User: The target is an AsnC family transcriptional regulator.

Target sequence: MSQKIADPIDRRILRELSADARITNNELAERVGLSASACLRRLRRLEELGVIKGYSAIIDPAFEGWTMTALASVRLSRQHDDEIRMFEAAVLDWAEVLECHLVTGSRDYMLKIMCGGLDDYERFIKEKIAKLKCVDTIETSFVMNTIKARRI

Starting minibinder: SVPRFREQLRAVERDLAAYHEFRRLRAEFGEDDPELIRGEREAMQILRGMRIPPNSDDLRELAAEN

Structure prediction before any mutation:
């Protein structure tokens, strides 16, 4: 495992790709000091090993109509298998929820929720969260400003 | 009419809009304008003191409606 990511050249490849995934192989090879063929071979290996999980465009959420982010902490009324399964299955179907994490401490889950405004948030709460009898409490913070959102 | 939960959420919406409007004005007309900085700070302080609905009572009320 450590062997797969200890190579300095592979680290430079990953750094360059995380900054600009549309970089050409020729330019990438030049920047990391490899031939084009050696660079491509390393890139393919990193993909095959799962070190590179994939590629995607970073899309402005406003294009989707998602203009607000809420961070919500949820506690279930009982932490039994049935309640846990019910909650987790429901969350997996909710497009508004981008992340759901089981967390340590007195709370059970932390959710990252996107919505198109506070009317959308109200609708999400009323039509989804409030209909789950397993949810005891929810504490919400709206993101006023994102100071840092680094991807690895 | 408007339930307590919705009324509280409208207050959050209004103050969030004010905060973002001051941020936009600063970006467009002057990052260092003291009046715009004061407006943004005041909106931020209001928002940081707010309790965001729903609370547990709100959830129980919404559940009872179903």
């Amino acid at each position: 495992m450590s062997q797969k990511i200890a190579d300095p050249i592979d680290r430079r490849i990953l750094r360059e790709l995380s900054a600009d995934a549309r970089i050409t192989n020729n330019e990438l090879a030049e920047r990391v000091g490899l031939s084009a063929s050696a660079c491509l071979r390393r890139l393919r290996r990193l993909e095959e090993l799962g070190v590179i999980k994939g590629y995607s465009a970073i899309i402005d959420p406003a294009f989707e109509g998602w203009t607000m982010t809420a961070l919500a902490s949820v506690r279930l009324s009982r932490q039994h298998d049935d309640e846990i399964r019910m909650f987790e299955a429901a969350v997996l179907d909710w497009a508004e929820v981008l992340e759901c994490h089981l967390v340590t401490g007195s709370r059970d889950y932390m959710l990252k929720i996107m919505c198109g405004g506070l009317d959308d948030y109200e609708r999400f709460i009323k039509e989804k969260i409030a209909k789950l009898k397993c949810v005891d409490t929810i504490e919400t913070s709206f993101v006023m400003n994102t100071i840092k959102a680094r991807r690895i | 009419s408007v339930p307590r939960f919705r009324e509280q959420l409208r207050a959050v919406e209004r103050d969030l809009a004010a905060y973002h409007e001051f941020r936009r004005l600063r970006a467009e007309f002057g990052e260092d304008d003291p009046e715009l900085i004061r407006g943004e700070r005041e909106a931020m302080q209001i928002l940081r003191g707010m309790r965001i609905p729903p609370n547990s009572d709100d959830l129980r009320e919404l559940a009872a409606e179903n």

Model: All structures and binding effects here come from computation, not measurement.

User: The first mutant is F22H/S56A. Binder Phe22 has no stable target contact, and Ser56 grazes the target's Asp136 and Thr137. What happens?

Model: The pair is predicted to be advantageous and becomes the current lead. His22 also makes no lasting contact, Ala56 just brushes Thr137, and binder Leu59 loses the target's Ile138. These contacts don't explain the gain.

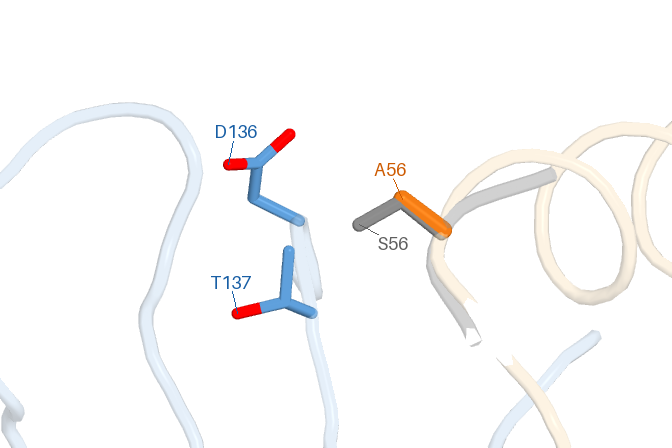
S56A beside Asp136 and Thr137, with the old side chain gray, the new one orange and target residues blue. Throughout, dashed lines are the polar contacts of just the one model drawn; the description keeps to bonds found in a majority of the models.

User: What about V12W? Val12, in the binder's first helix, rests against the target's Leu118 and Phe142.

Model: It comes out behind in the prediction, with no reliable binding arrangement. Tryptophan is probably too bulky for the space valine fills.

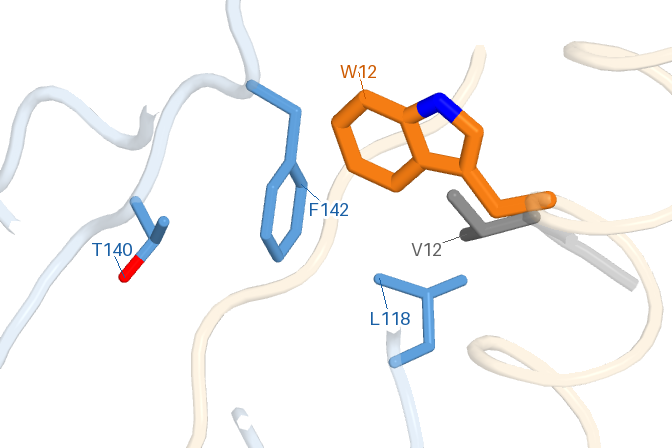
V12W with target Leu118, Thr140 and Phe142.

User: And P54L? Pro54, in the binder's strand, contacts target Ile125 and Ile138.

Model: This is predicted to be strongly advantageous and becomes the current lead. Leu54 lies against Ile138, and their backbones form a hydrogen bond. Proline lacks a backbone NH, so replacing it probably lets the strands pair more fully. Some contacts elsewhere disappear, but binder Leu9 gains target Phe142, while Leu16 and His20 engage target Met144.

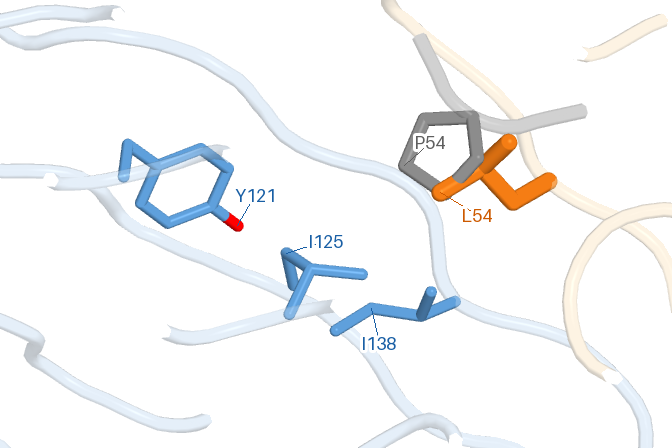
P54L with target Tyr121, Ile125 and Ile138.

User: Leu59, in the binder's third helix, meets target Ala130, Val135 and Ile138. How does L59I fare?

Model: The prediction puts it behind the current lead. Ile59 keeps Ala130 and gains Thr137 but loses Val135 and Ile138. Branching nearer the backbone probably fits this hydrophobic patch less well.

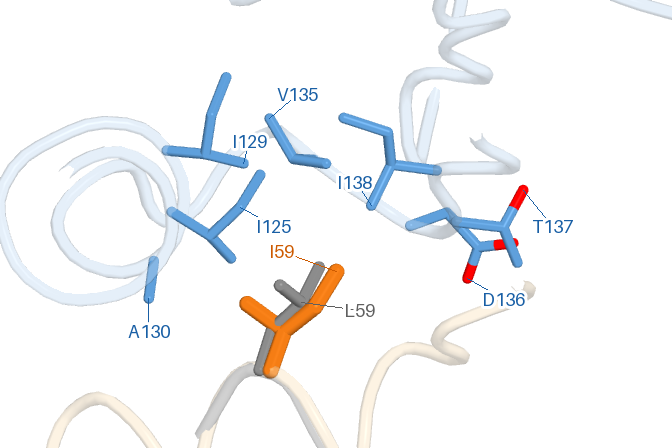
L59I with target residues including Ala130, Val135, Thr137 and Ile138.

User: Next is L62I/N66Y. Leu62 skims target Ile125, Lys126 and Ala130, and Asn66 has a hydrogen bond to Lys126 involving backbone.

Model: Together they are predicted to be damaging. Ile62 settles against Ile125 and Lys126, and Tyr66 against Lys126, but the hydrogen bond goes, as does one from binder Ala63 to target Lys131. Those losses may outweigh the added packing, though neither mutation can be singled out.

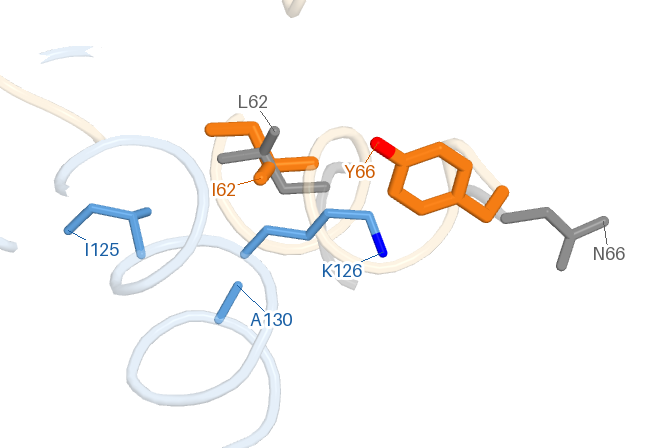
L62I/N66Y with target Ile125, Lys126 and Ala130.

User: What of Y19F/R51F? Tyr19 leans on target Met144, and Arg51, in a binder loop, forms a salt bridge with target Glu139.

Model: This mutant comes out behind in the prediction. Both phenylalanines touch the same partners, but the salt bridge is gone. That is a plausible cause, although the missing tyrosine hydroxyl could also matter.

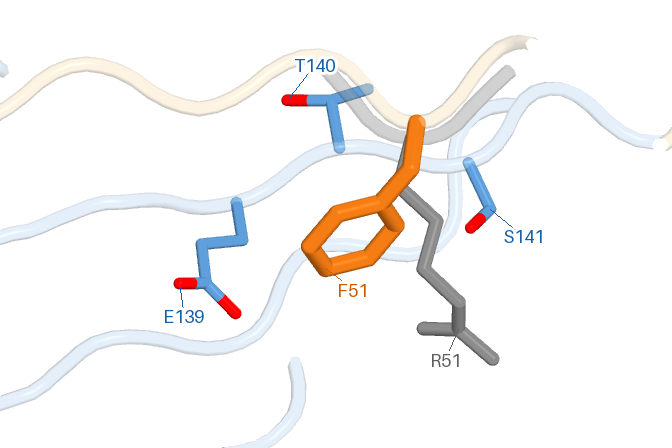
R51F with target Glu139, Thr140 and Ser141.

User: His22 has no persistent target contact. What if H22F restores phenylalanine?

Model: The reversal is predicted to be tolerated, with no real change, so His22 stays. Phe22 makes no stable contact either. This hints that S56A supplied the earlier gain, though the lead has since changed.

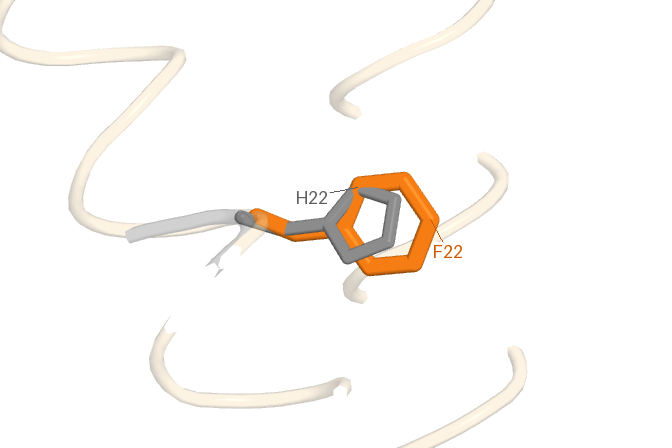
H22F, with no target residue near enough to draw.

User: Arg6, in the binder's first helix, lies against target Glu122 and forms a salt bridge with it. What does R6N do?

Model: It is predicted to be damaging. Asn6 hardly reaches Glu122, and a short, neutral side chain cannot replace the charge pairing, which likely explains the loss.

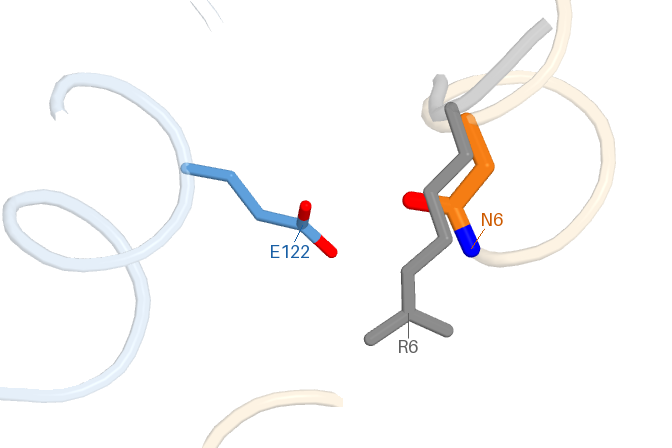
R6N with target Glu122.

User: And I52V? Ile52 pairs its backbone with target Thr140 and touches Phe142.

Model: The prediction is about level, so the current lead stands. Val52 keeps both interactions, and binder Phe5 and Leu9 pick up target Tyr121. Either branched, strand-favoring residue seems sufficient.

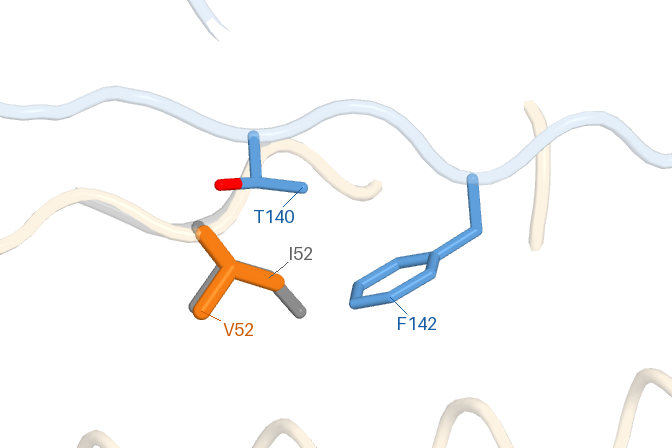
I52V with target Thr140 and Phe142.

User: How about R6K, again at the arginine that pairs with target Glu122?

Model: Lysine is predicted to be tolerated, without displacing the current lead. It preserves the packing and salt bridge, suggesting that length and positive charge matter more than arginine itself.

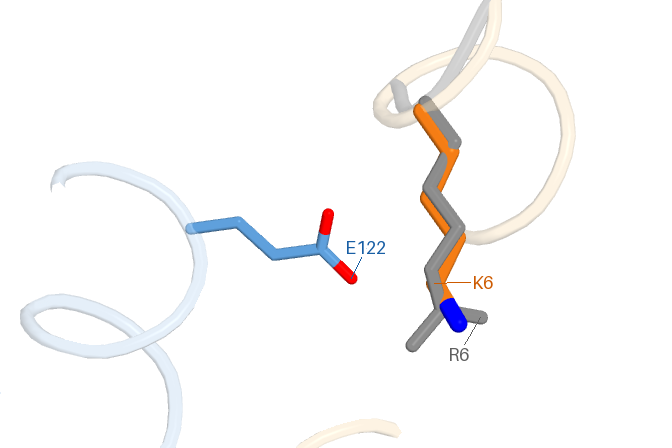
R6K with target Glu122.

User: Pro53, in the binder's strand, only brushes target Ile138 and Glu139. What follows from P53V?

Model: It comes out ahead in the prediction and becomes the current lead. Val53 sits against Glu139, while binder Ile52 gains side-chain contact with target Thr140, and Phe5 with Tyr121. Valine suits strands better than proline and may help this segment lie along the target.

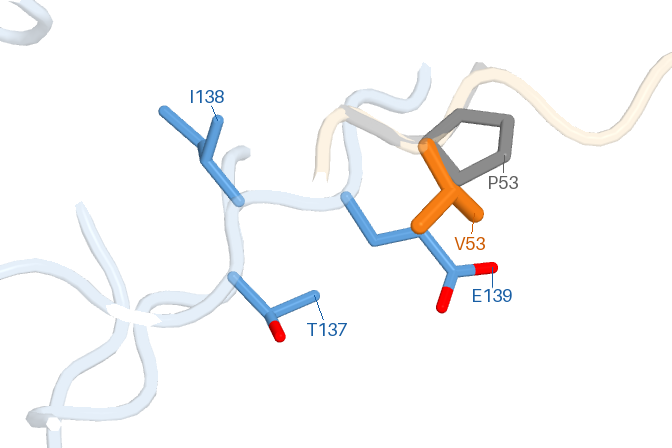
P53V with target Thr137, Ile138 and Glu139.

User: What about N55T? Binder loop residue Asn55 lightly touches target Asp136 and Thr137.

Model: It is predicted to be neutral and is not carried forward. Thr55 only grazes Asp136, so this side chain probably contributes little. Elsewhere, binder Leu59 gains target Ile129, while Ala63 loses its hydrogen bond to Lys131.

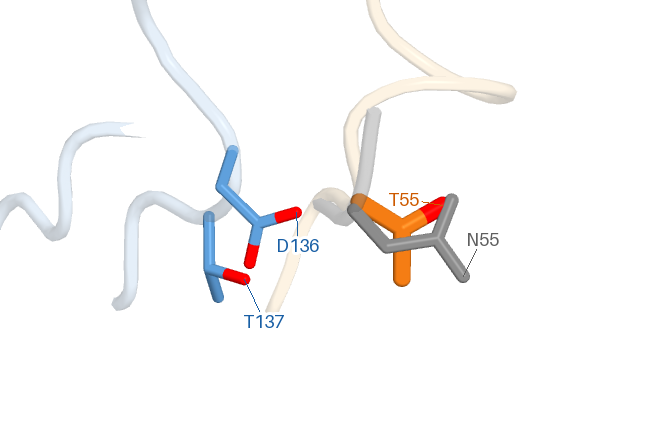
N55T with target Asp136 and Thr137.

User: And Y19N, where the binder's tyrosine rests on target Met144?

Model: That falls far behind in the prediction. Asn19 scarcely contacts Met144, and binder His20 loses its hydrogen bond to the methionine's backbone. A broad aromatic ring probably covers this hydrophobic side chain as a small amide cannot.

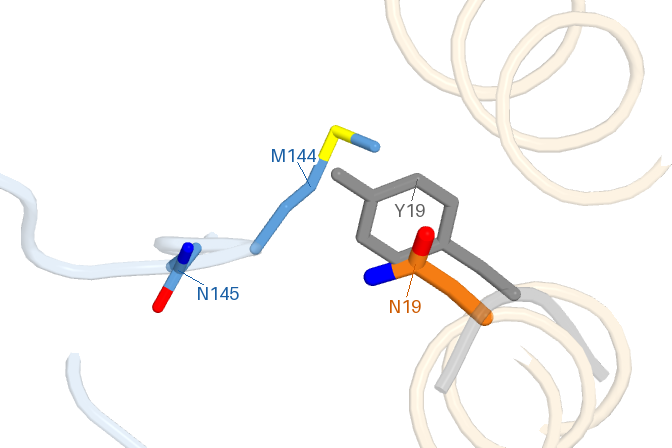
Y19N with target Met144 and Asn145.

User: Binder Ala56 now touches target Asp136 and shares a backbone hydrogen bond with it. How does A56V do?

Model: Valine is predicted to be tolerated but no better, so alanine remains. Both interactions persist, and the extra bulk seems to add little to a contact made partly through backbone.

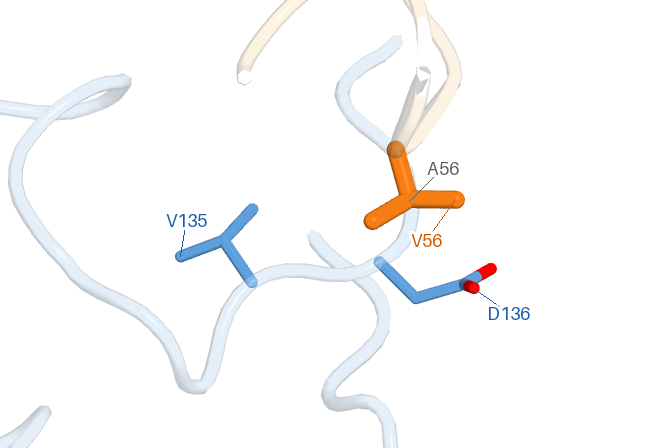
A56V with target Val135 and Asp136.

User: What about R6A? Arg6 pairs with target Glu122 but also sits near the positively charged Lys126.

Model: The prediction has it behind the current lead. Ala6 makes only marginal contact with Glu122, and binder Leu9 loses target Leu118. The salt bridge and packing apparently outweigh any repulsion from Lys126.

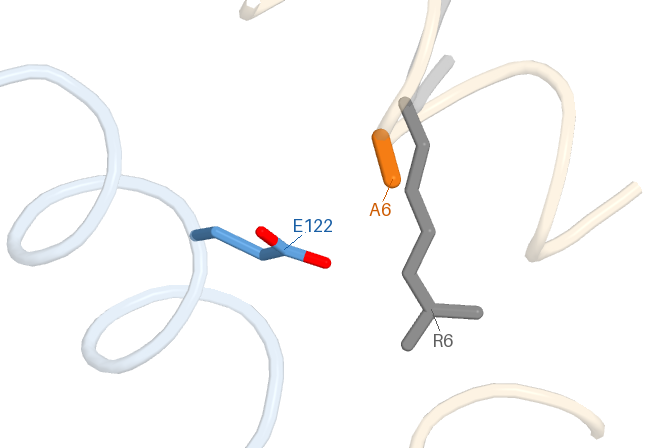
R6A with target Glu122.

User: Consider R6K/L9G. Arg6 pairs with target Glu122, and Leu9 nestles among Leu118, Glu122 and Phe142.

Model: This mutant is predicted to be severely damaging. Lys6 keeps the salt bridge, but Gly9 retains only faint contact with Leu118, which binder Val12 also loses. Since R6K alone was tolerated in an earlier lead, L9G is the likely cause: glycine removes hydrophobic packing and tends to loosen helices.

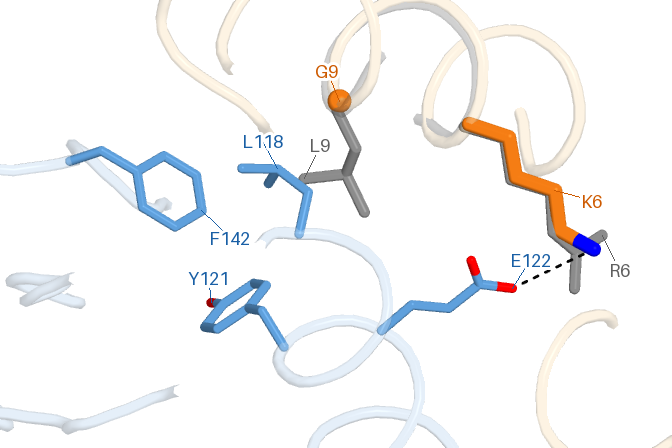
R6K/L9G with target Leu118, Tyr121, Glu122 and Phe142.

User: And R51H/L59E? Arg51 forms its salt bridge with target Glu139, and Leu59 contacts Ala130, Val135 and Ile138.

Model: The combination comes out behind in the prediction. His51 has no stable target contact, and Glu59 keeps Ala130 and Val135 but loses Ile138. The broken salt bridge, a charge in a hydrophobic patch, or both could be responsible.

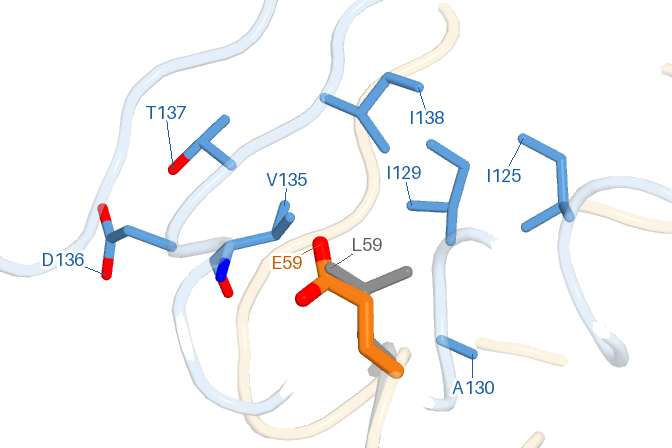
L59E with target residues including Ala130, Val135 and Ile138.

User: Which design is best overall, and what does this target want?

Model: The best carries F22H/P53V/P54L/S56A. It is predicted to be far ahead of the start, with a confidently modelled interface.

Final sequence: SVPRFREQLRAVERDLAAYHEHRRLRAEFGEDDPELIRGEREAMQILRGMRIVLNADDLRELAAEN

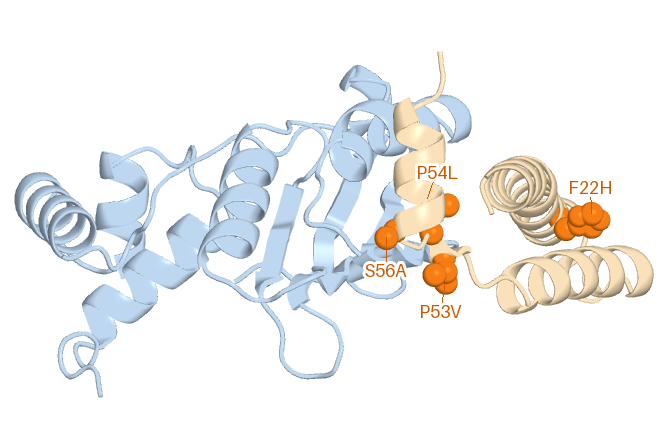
The final complex, with the target pale blue, the binder pale orange and changed side chains as orange spheres.

The predictions favor a binder strand whose backbone, with the start of the next helix, pairs with target Thr140, Ile138 and Asp136. That means isoleucine or valine at binder position 52, valine at 53 and leucine at 54. Around it, they favor hydrophobic side chains that fit: Leu9 and Val12 against target Leu118 and Phe142, an aromatic residue such as Tyr19 over Met144, and Leu59 against Ala130, Val135 and Ile138. Arginine or lysine at 6 suits target Glu122, and Arg51 probably suits Glu139, though it was only changed alongside other mutations.

They disfavor proline at 53 or 54, tryptophan at 12, isoleucine at 59, and short side chains at 6, 9 or 19. Positions 22 and 55 appear more forgiving.